Mutations in a nanobody designed against a HicB-like antitoxin

The target is a Fastidiosibacteraceae protein containing a HicB-like antitoxin domain, and the sequence used may cover only part of it. The site spans a short strand, a helical face rich in acidic residues and a loop bearing two arginines. The binder is a 115-residue nanobody, numbered sequentially rather than by an antibody scheme. All structures and binding outcomes here come from computation, not measurement.

Target sequence: MRGDLMKYNINIQEDSNGEYLVTFPDVPEAVTTVEKLTELHTQAADALVSAFDFYIEDKKPIPIPQNIGVDYITLPVGLAAKVYLYNEWLASNLKKTDIASKIGIAPSNLDRLFNLRYRSKIEAIEQALGAFDKHLDIRVI

Starting nanobody: QVQLQESGGGLVQAGGSLRLSCAVSGITLSGYSMYWYRQAPGKQRELVAIINTAGLTNYADSAKGRFTISRDNTKNTVYLQMDNLKPEDTAVYYCNAALLYDQYWGQGTQVTVSS

Computed backbone of the complex, before any changes:
Amino acid sequence: MRGDLMKYNINIQEDSNGEYLVTFPDVPEAVTTVEKLTELHTQAADALVSAFDFYIEDKKPIPIPQNIGVDYITLPVGLAAKVYLYNEWLASNLKKTDIASKIGIAPSNLDRLFNLRYRSKIEAIEQALGAFDKHLDIRVI
Amino acid sequence: QVQLQESGGGLVQAGGSLRLSCAVSGITLSGYSMYWYRQAPGKQRELVAIINTAGLTNYADSAKGRFTISRDNTKNTVYLQMDNLKPEDTAVYYCNAALLYDQYWGQGTQVTVSS
């Protein structure tokens, strides 16, 4: 089964105040609360990004979900693509300067690709994946 | 207009403590994840700590056990308590508010730790 990077399992628990505690079985460092379920996607995605920032800071692979449960949130596709890029770079053991030079971009542009708070163009992410002989496969489901 | 103002930096001897504050105006703190970053001379800016919208805290390995982030939503202020300071903690410390791609940055406060 192909990993469902875009879908992270959640547990939702309503508290006595009518707020919802949201936890992520595959990412124990992520947790959030929401007052309204309409806020769930934005707050849950931000909780994941907040946890992933520390994986990146500590140079550790970001967890990729293996199985999809009953409840999940879908990670925005641009963020998911950047998570894949980071894990590929980490697994390569190559220096950022070597990758930037190989694909012909400034080192600062490569740094932005690894910054999950910076919105990167999908074309730039795919160009960088090319340094590892990888490509994005796009499906509408 | 959104403003983040750090304060509480200064000179301290190794082993000492400092408490940084980040006063926030123009947004409601409770809706944002709040970060502390630092940047030492000649080094890249590095992530130090977060307190997210749910009050969950996390720390970079370099800060664990020594630094504590907290916030007071009634004062719209975030704190970084820094204990057992080391010379390698010398840096400009920045406060940052984020919700996905929406970000606001403070101007930074200098922390200098002498041996």
């Amino acid at each position: 089964m192909r990993g469902d990077l875009m879908k992270y399992n959640i547990n939702i628990q309503e508290d006595s105040n009518g707020e919802y505690l949201v936890t992520f079985p595959d990412v124990p460092e992520a947790v959030t609360t929401v007052e309204k379920l309409t806020e769930l996607h934005t707050q849950a995605a931000d909780a994941l990004v907040s946890a992933f920032d520390f994986y990146i800071e500590d140079k550790k692979p970001i967890p990729i979900p293996q199985n999809i449960g009953v409840d999940y949130i879908t990670l925005p596709v641009g963020l998911a693509a950047k998570v894949y890029l980071y894990n590929e770079w980490l697994a390569s053991n190559l220096k950022k300067t070597d990758i930037a030079s190989k694909i012909g971009i400034a080192p600062s542009n490569l740094d932005r690709l690894f910054n999950l708070r910076y919105r990167s163009k999908i074309e730039a992410i795919e160009q960088a994946l090319g340094a590892f002989d990888k490509h994005l496969d796009i499906r509408v489901i | 207009q959104v403003q983040l103002q750090e304060s509480g930096g200064g000179l301290v001897q190794a082993g000492g403590s400092l408490r940084l504050s980040c006063a926030v105006s123009g947004i409601t703190l409770s809706g944002y994840s709040m970060y502390w970053y630092r940047q030492a001379p000649g080094k890249q800016r590095e992530l130090v700590a977060i307190i997210n919208t749910a009050g969950l805290t996390n720390y970079a390995d370099s800060a664990k056990g020594r630094f504590t982030i907290s916030r007071d939503n009634t004062k719209n202020t975030v704190y970084l308590q820094m204990d057992n300071l080391k010379p390698e903690d010398t840096a400009v410390y920045y406060c940052n508010a984020a919700l996905l791609y929406d970000q606001y940055w403070g101007q930074g406060t200098q922390v200098t730790v002498s041996s």

Each mutant is made from the best design so far and compared with it. Mutations are always in the nanobody.

Y35K replaces a CDR1 tyrosine that hydrogen-bonds to target Ser50, Asp53 and Arg117 and packs against that arginine. The mutation is predicted to weaken binding greatly. Lysine forms a salt bridge with Asp53 but puts a positive charge near Arg117, which probably compounds the loss of the ring.

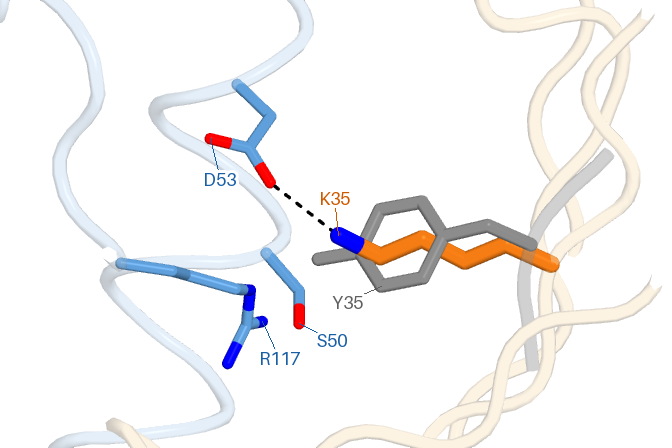
Y35K with target Ser50, Asp53 and Arg117, showing the old side chain in gray, the new in orange and target residues in blue. Each close-up shows one of several predicted models, with close polar atoms joined by dashes; some don't hold up in repeat predictions, and the text doesn't count them.

L99A shortens a CDR3 leucine resting on target Thr42 and Asp46. This mutant ranks worse. Alanine gains a backbone hydrogen bond to Arg117 but loses the packing, and nanobody Leu100 and Tyr101 also shed contacts, suggesting that the leucine steadies the loop.

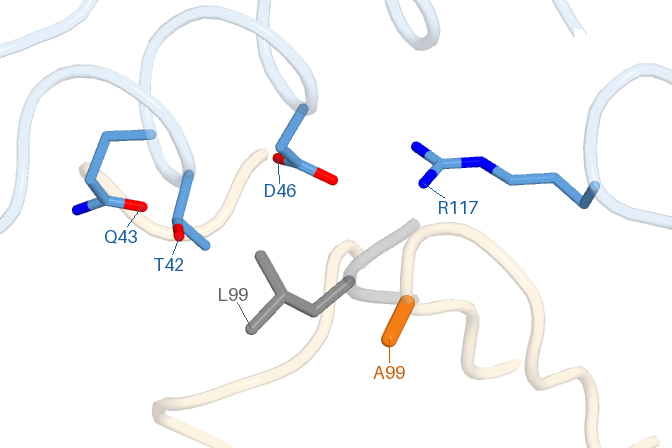
L99A with target Thr42, Gln43, Asp46 and Arg117.

Y35D+N58L changes the same tyrosine along with a CDR2 asparagine that lies against target Phe54. The pair ranks far worse. Leu58 still meets Phe54, while Asp35 makes no lasting target contact. The missing tyrosine is the likelier cause, though the effects are not separated.

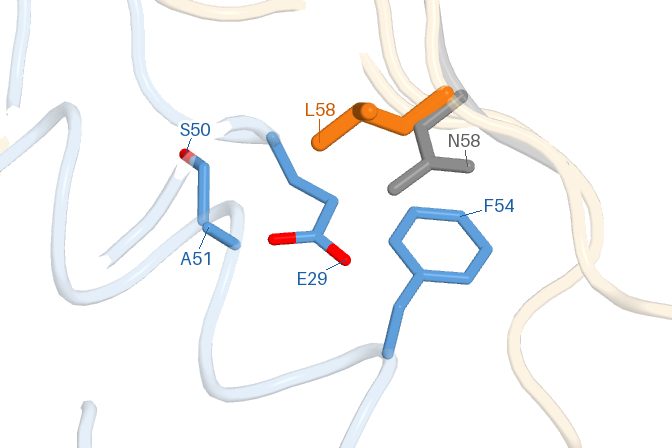
N58L with target Glu29, Ser50, Ala51 and Phe54.

L56F+L100V alters two leucines. In CDR2, Leu56 touches target Val31. In CDR3, Leu100 packs against target Thr42, Ala45 and Asp46, and its backbone hydrogen-bonds to Asp46 and Arg117. The ranking is essentially unchanged. Phe56 adds contact with Thr32, which loses its bond to nanobody Thr53, while Val100 keeps the backbone bonds but packs only against Asp46. Gains and losses may cancel.

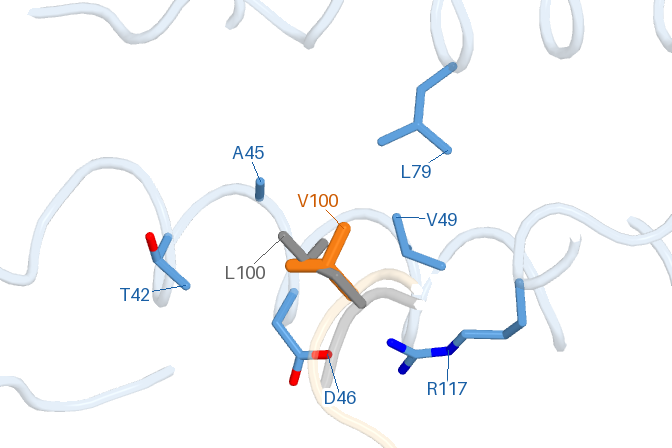
L100V with target Thr42, Ala45, Asp46, Val49, Leu79 and Arg117.

L56F+L100Y puts rings in place of both leucines, one on the target strand and one on the helix. Predicted binding stays about level. Phe56 spreads over target Val31, Thr32 and Thr33, and Tyr100 turns toward Pro76. The bonds at position 100 persist, as expected of contacts made by the backbone.

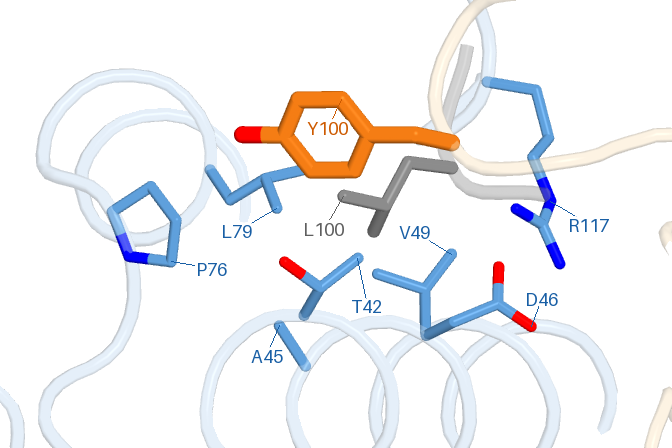
L100Y with target Thr42, Ala45, Asp46, Val49, Pro76, Leu79 and Arg117.

A54L+L99T enlarges a CDR2 alanine touching target Thr32 and replaces the leucine on Thr42 and Asp46. The mutant ranks much worse. No reliable binding pose emerges, so contacts cannot explain the result. L99A makes the loss of Leu99 a suspect, but A54L may contribute.

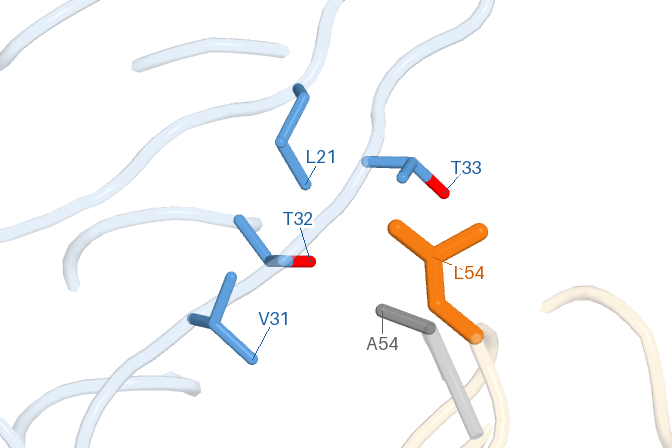
A54L laid onto the earlier design's pose, with target Leu21, Val31, Thr32 and Thr33.

Y35N puts a small, neutral amide in place of the tyrosine linking target Ser50, Asp53 and Arg117. It is predicted to weaken binding. Asparagine holds no stable target contact, and nanobody Leu47 loses its contacts with Asp53 and Glu57. The amide is probably too short to reach the tyrosine's partners.

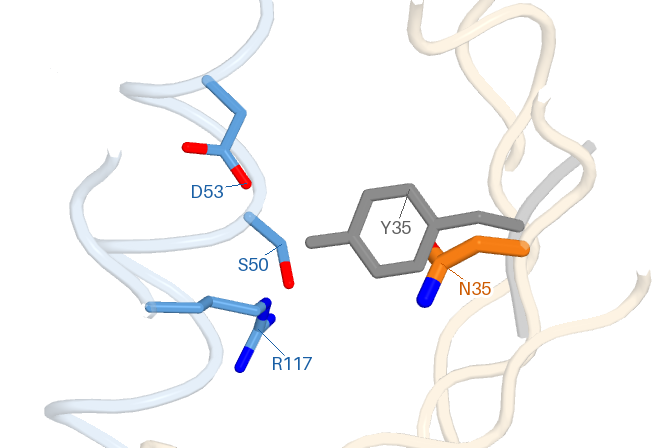
Y35N with target Ser50, Asp53 and Arg117.

Q103Y replaces a CDR3 glutamine that packs against target Arg117 and hydrogen-bonds to its backbone. The result ranks worse. Tyrosine keeps the packing without the bond, and nanobody Tyr101 loses contact with target Tyr118, so a ring may fit awkwardly here.

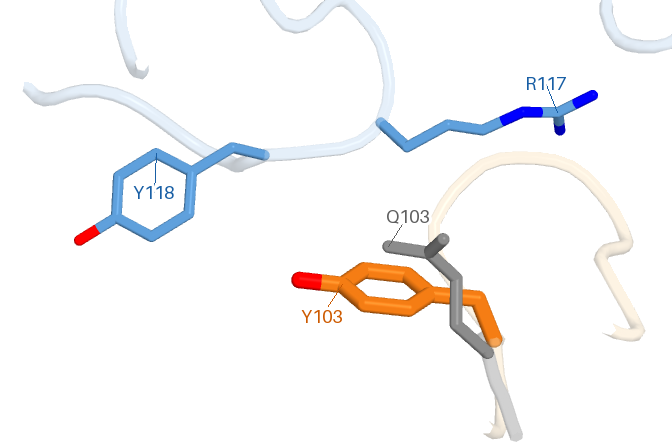
Q103Y with target Arg117 and Tyr118.

L100Y alone changes the leucine lying on target Thr42, Ala45 and Asp46. Binding is predicted to weaken. The tyrosine retains the backbone bonds but packs against Pro76 and Leu79 instead, and nanobody Leu99 loses Thr42. Leucine apparently fits the helix better, and L56F may have offset this cost in the earlier pair.

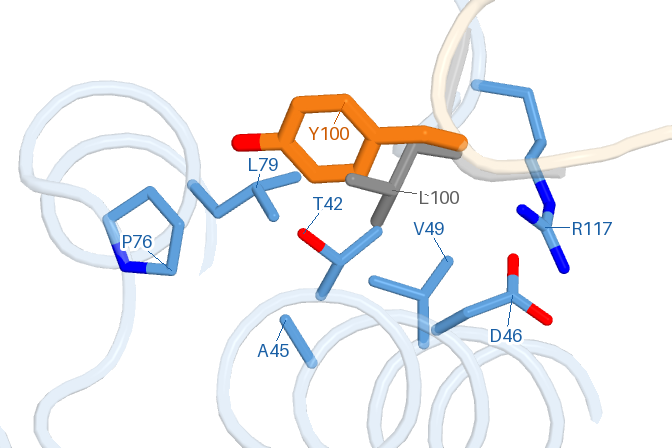
L100Y with target Thr42, Ala45, Asp46, Val49, Pro76, Leu79 and Arg117.

Q103W substitutes tryptophan for the glutamine bonded to the backbone of target Arg117. This mutant ranks worse. The indole packs against the arginine without forming that bond, and nanobody Leu47 loses its backbone bond to Glu57. A flexible, polar side chain seems to suit this spot better than either ring.

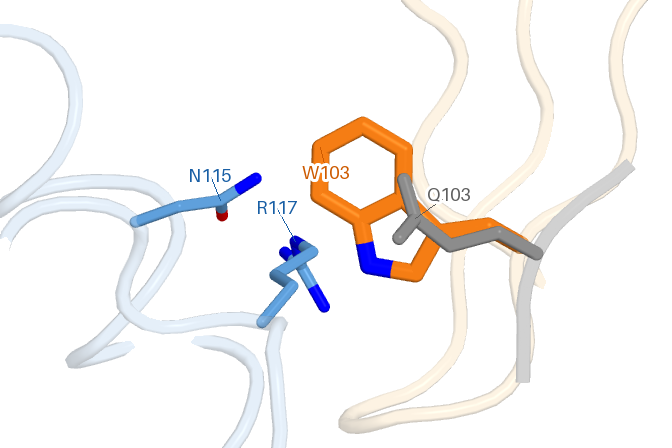
Q103W with target Asn115 and Arg117.

A54M+N58F enlarges the CDR2 residues touching target Thr32 and Phe54, respectively. The ranking hardly moves. Met54 covers target Val31 through Thr33 and Phe58 reaches Phe54, Glu57 and Asp58, but nanobody Leu47 loses Asp53 and Phe54. The new packing may simply replace the old.

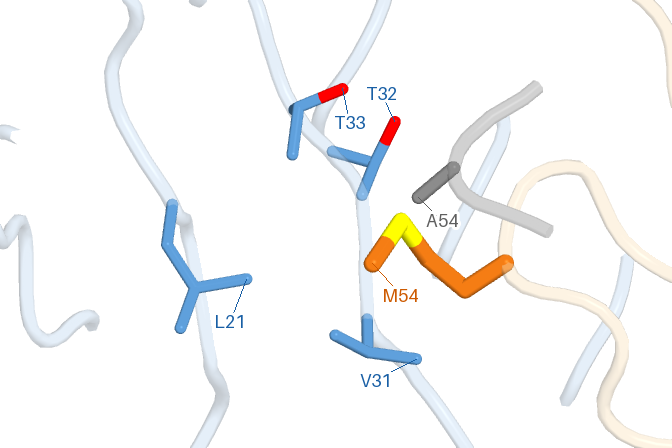
A54M with target Leu21, Val31, Thr32 and Thr33.

L56I exchanges the leucine on target Val31 for its isomer. The mutation is predicted to strengthen binding and is carried forward. Isoleucine touches the same valine, so the contacts do not explain the gain, although its branching nearer the backbone might improve the fit.

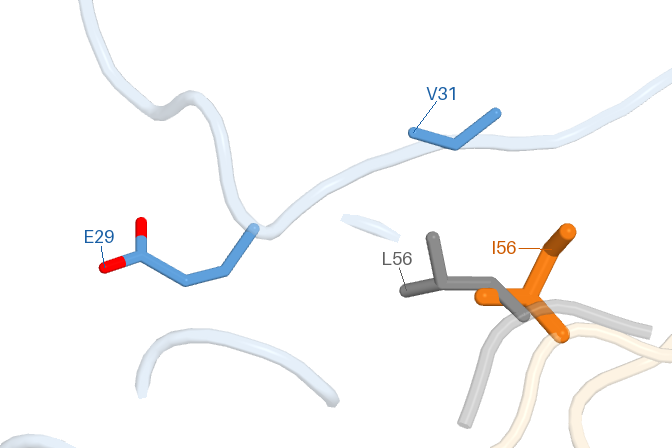
L56I with target Glu29 and Val31.

Y35H+A54S changes the tyrosine, now bonded to target Asp53 and Arg117, and the alanine, now against Thr32 and Thr33. Predicted binding weakens sharply. Serine preserves the alanine's contacts, whereas histidine only grazes Ser50 and Arg117. Insufficient reach at position 35 is a likely cause, though neither mutation is tested alone.

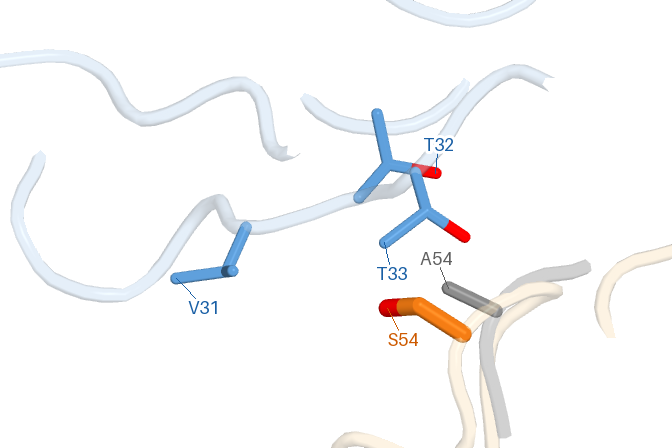
A54S with target Val31, Thr32 and Thr33.

I50G+T53S trims two CDR2 residues: Ile50 packs against target Ser50 and Phe54, and Thr53 hydrogen-bonds to target Thr32 and Gln43. The pair ranks better and is kept. Both new residues make only faint contact. Nanobody Tyr35 gains a bond to Ser50 and packing on Phe54, while losing its Asp53 bond and Arg117 packing, and nanobody Asp61 gains a backbone bond to target Asp58. Removing bulk may let the surfaces settle differently. Gln103 also loses its bond to Arg117, so that bond appears dispensable.

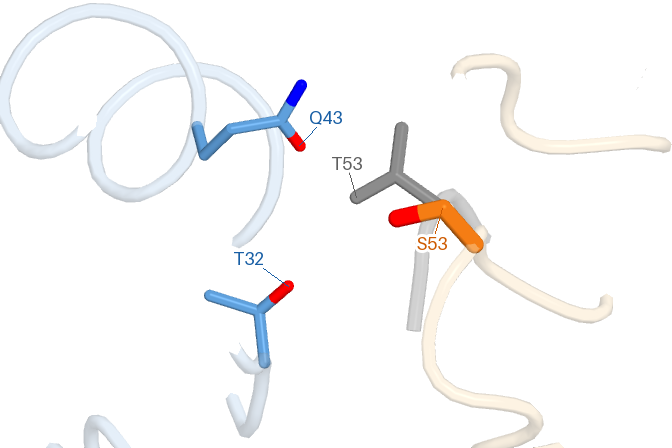
T53S with target Thr32 and Gln43.

S33G+Y101F removes two hydroxyl groups. In CDR1, Ser33 hydrogen-bonds to target Asp46, and in CDR3, Tyr101 packs against target Leu79, Arg117, Tyr118 and Arg119. This mutant ranks better and becomes the best design so far. Gly33 has no persistent target contact, Phe101 keeps all its partners except Tyr118, and Tyr35 leaves Phe54. These losses do not account for the gain, and neither mutation can be credited separately.

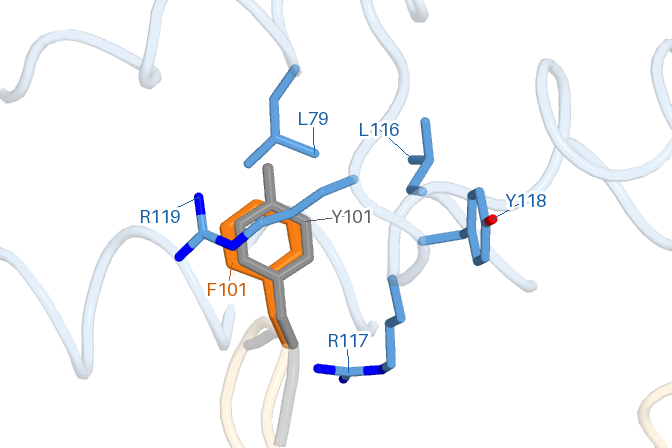
Y101F with target Leu79, Leu116, Arg117, Tyr118 and Arg119.

G50I+S53T restores the original residues where glycine brushes target Phe54 and serine brushes Thr32 and Gln43. The reversal is predicted to weaken binding substantially. Ile50 again packs against target Ser50 and Phe54, nanobody Tyr35 loses its packing on Ser50, and Thr53 makes only slight contact. Isoleucine may crowd the tyrosine, though the evidence applies only to the pair.

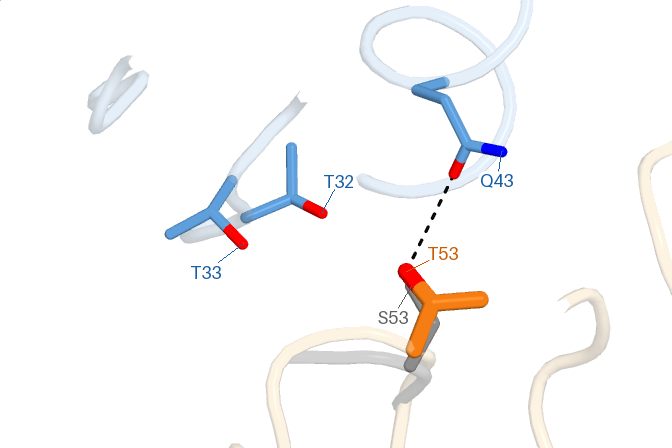
S53T with target Thr32, Thr33 and Gln43.

The best design overall carries S33G+I50G+T53S+L56I+Y101F. It ranks far better than the starting nanobody, and its interface is predicted with confidence.

Final nanobody: QVQLQESGGGLVQAGGSLRLSCAVSGITLSGYGMYWYRQAPGKQRELVAGINSAGITNYADSAKGRFTISRDNTKNTVYLQMDNLKPEDTAVYYCNAALLFDQYWGQGTQVTVSS

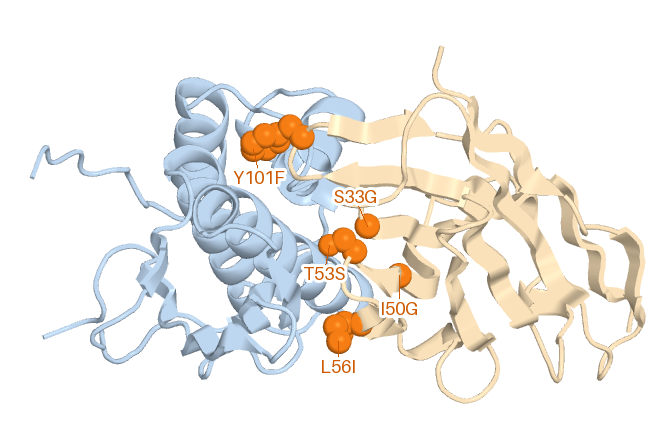
The final complex, with the target in pale blue, the nanobody in pale orange and side chains that differ from the start as orange spheres.

For this target, the predictions favor a tyrosine at nanobody position 35, long and uncharged enough to bridge target Ser50 and Arg117. They favor leucines at 99 and 100 against the helix around target Thr42 and Asp46, with the backbone of 100 bonding to Asp46 and Arg117. Isoleucine suits position 56 against target Val31, and an aromatic ring at 101 lies against target Leu79, Arg117 and Arg119. Nanobody Leu47, never varied, covers target Asp53, Phe54 and Glu57. Small residues are favored as a pair at 50 and 53, as is glycine at 33 together with phenylalanine at 101.

The predictions argue against charged or shorter side chains at 35, shrinking Leu99, tyrosine alone at 100, large rings at 103 and restoring bulk at 50 and 53 together. Enlarging 54 and 58 brings no clear predicted benefit, so extra contact is not by itself a guide to a better design.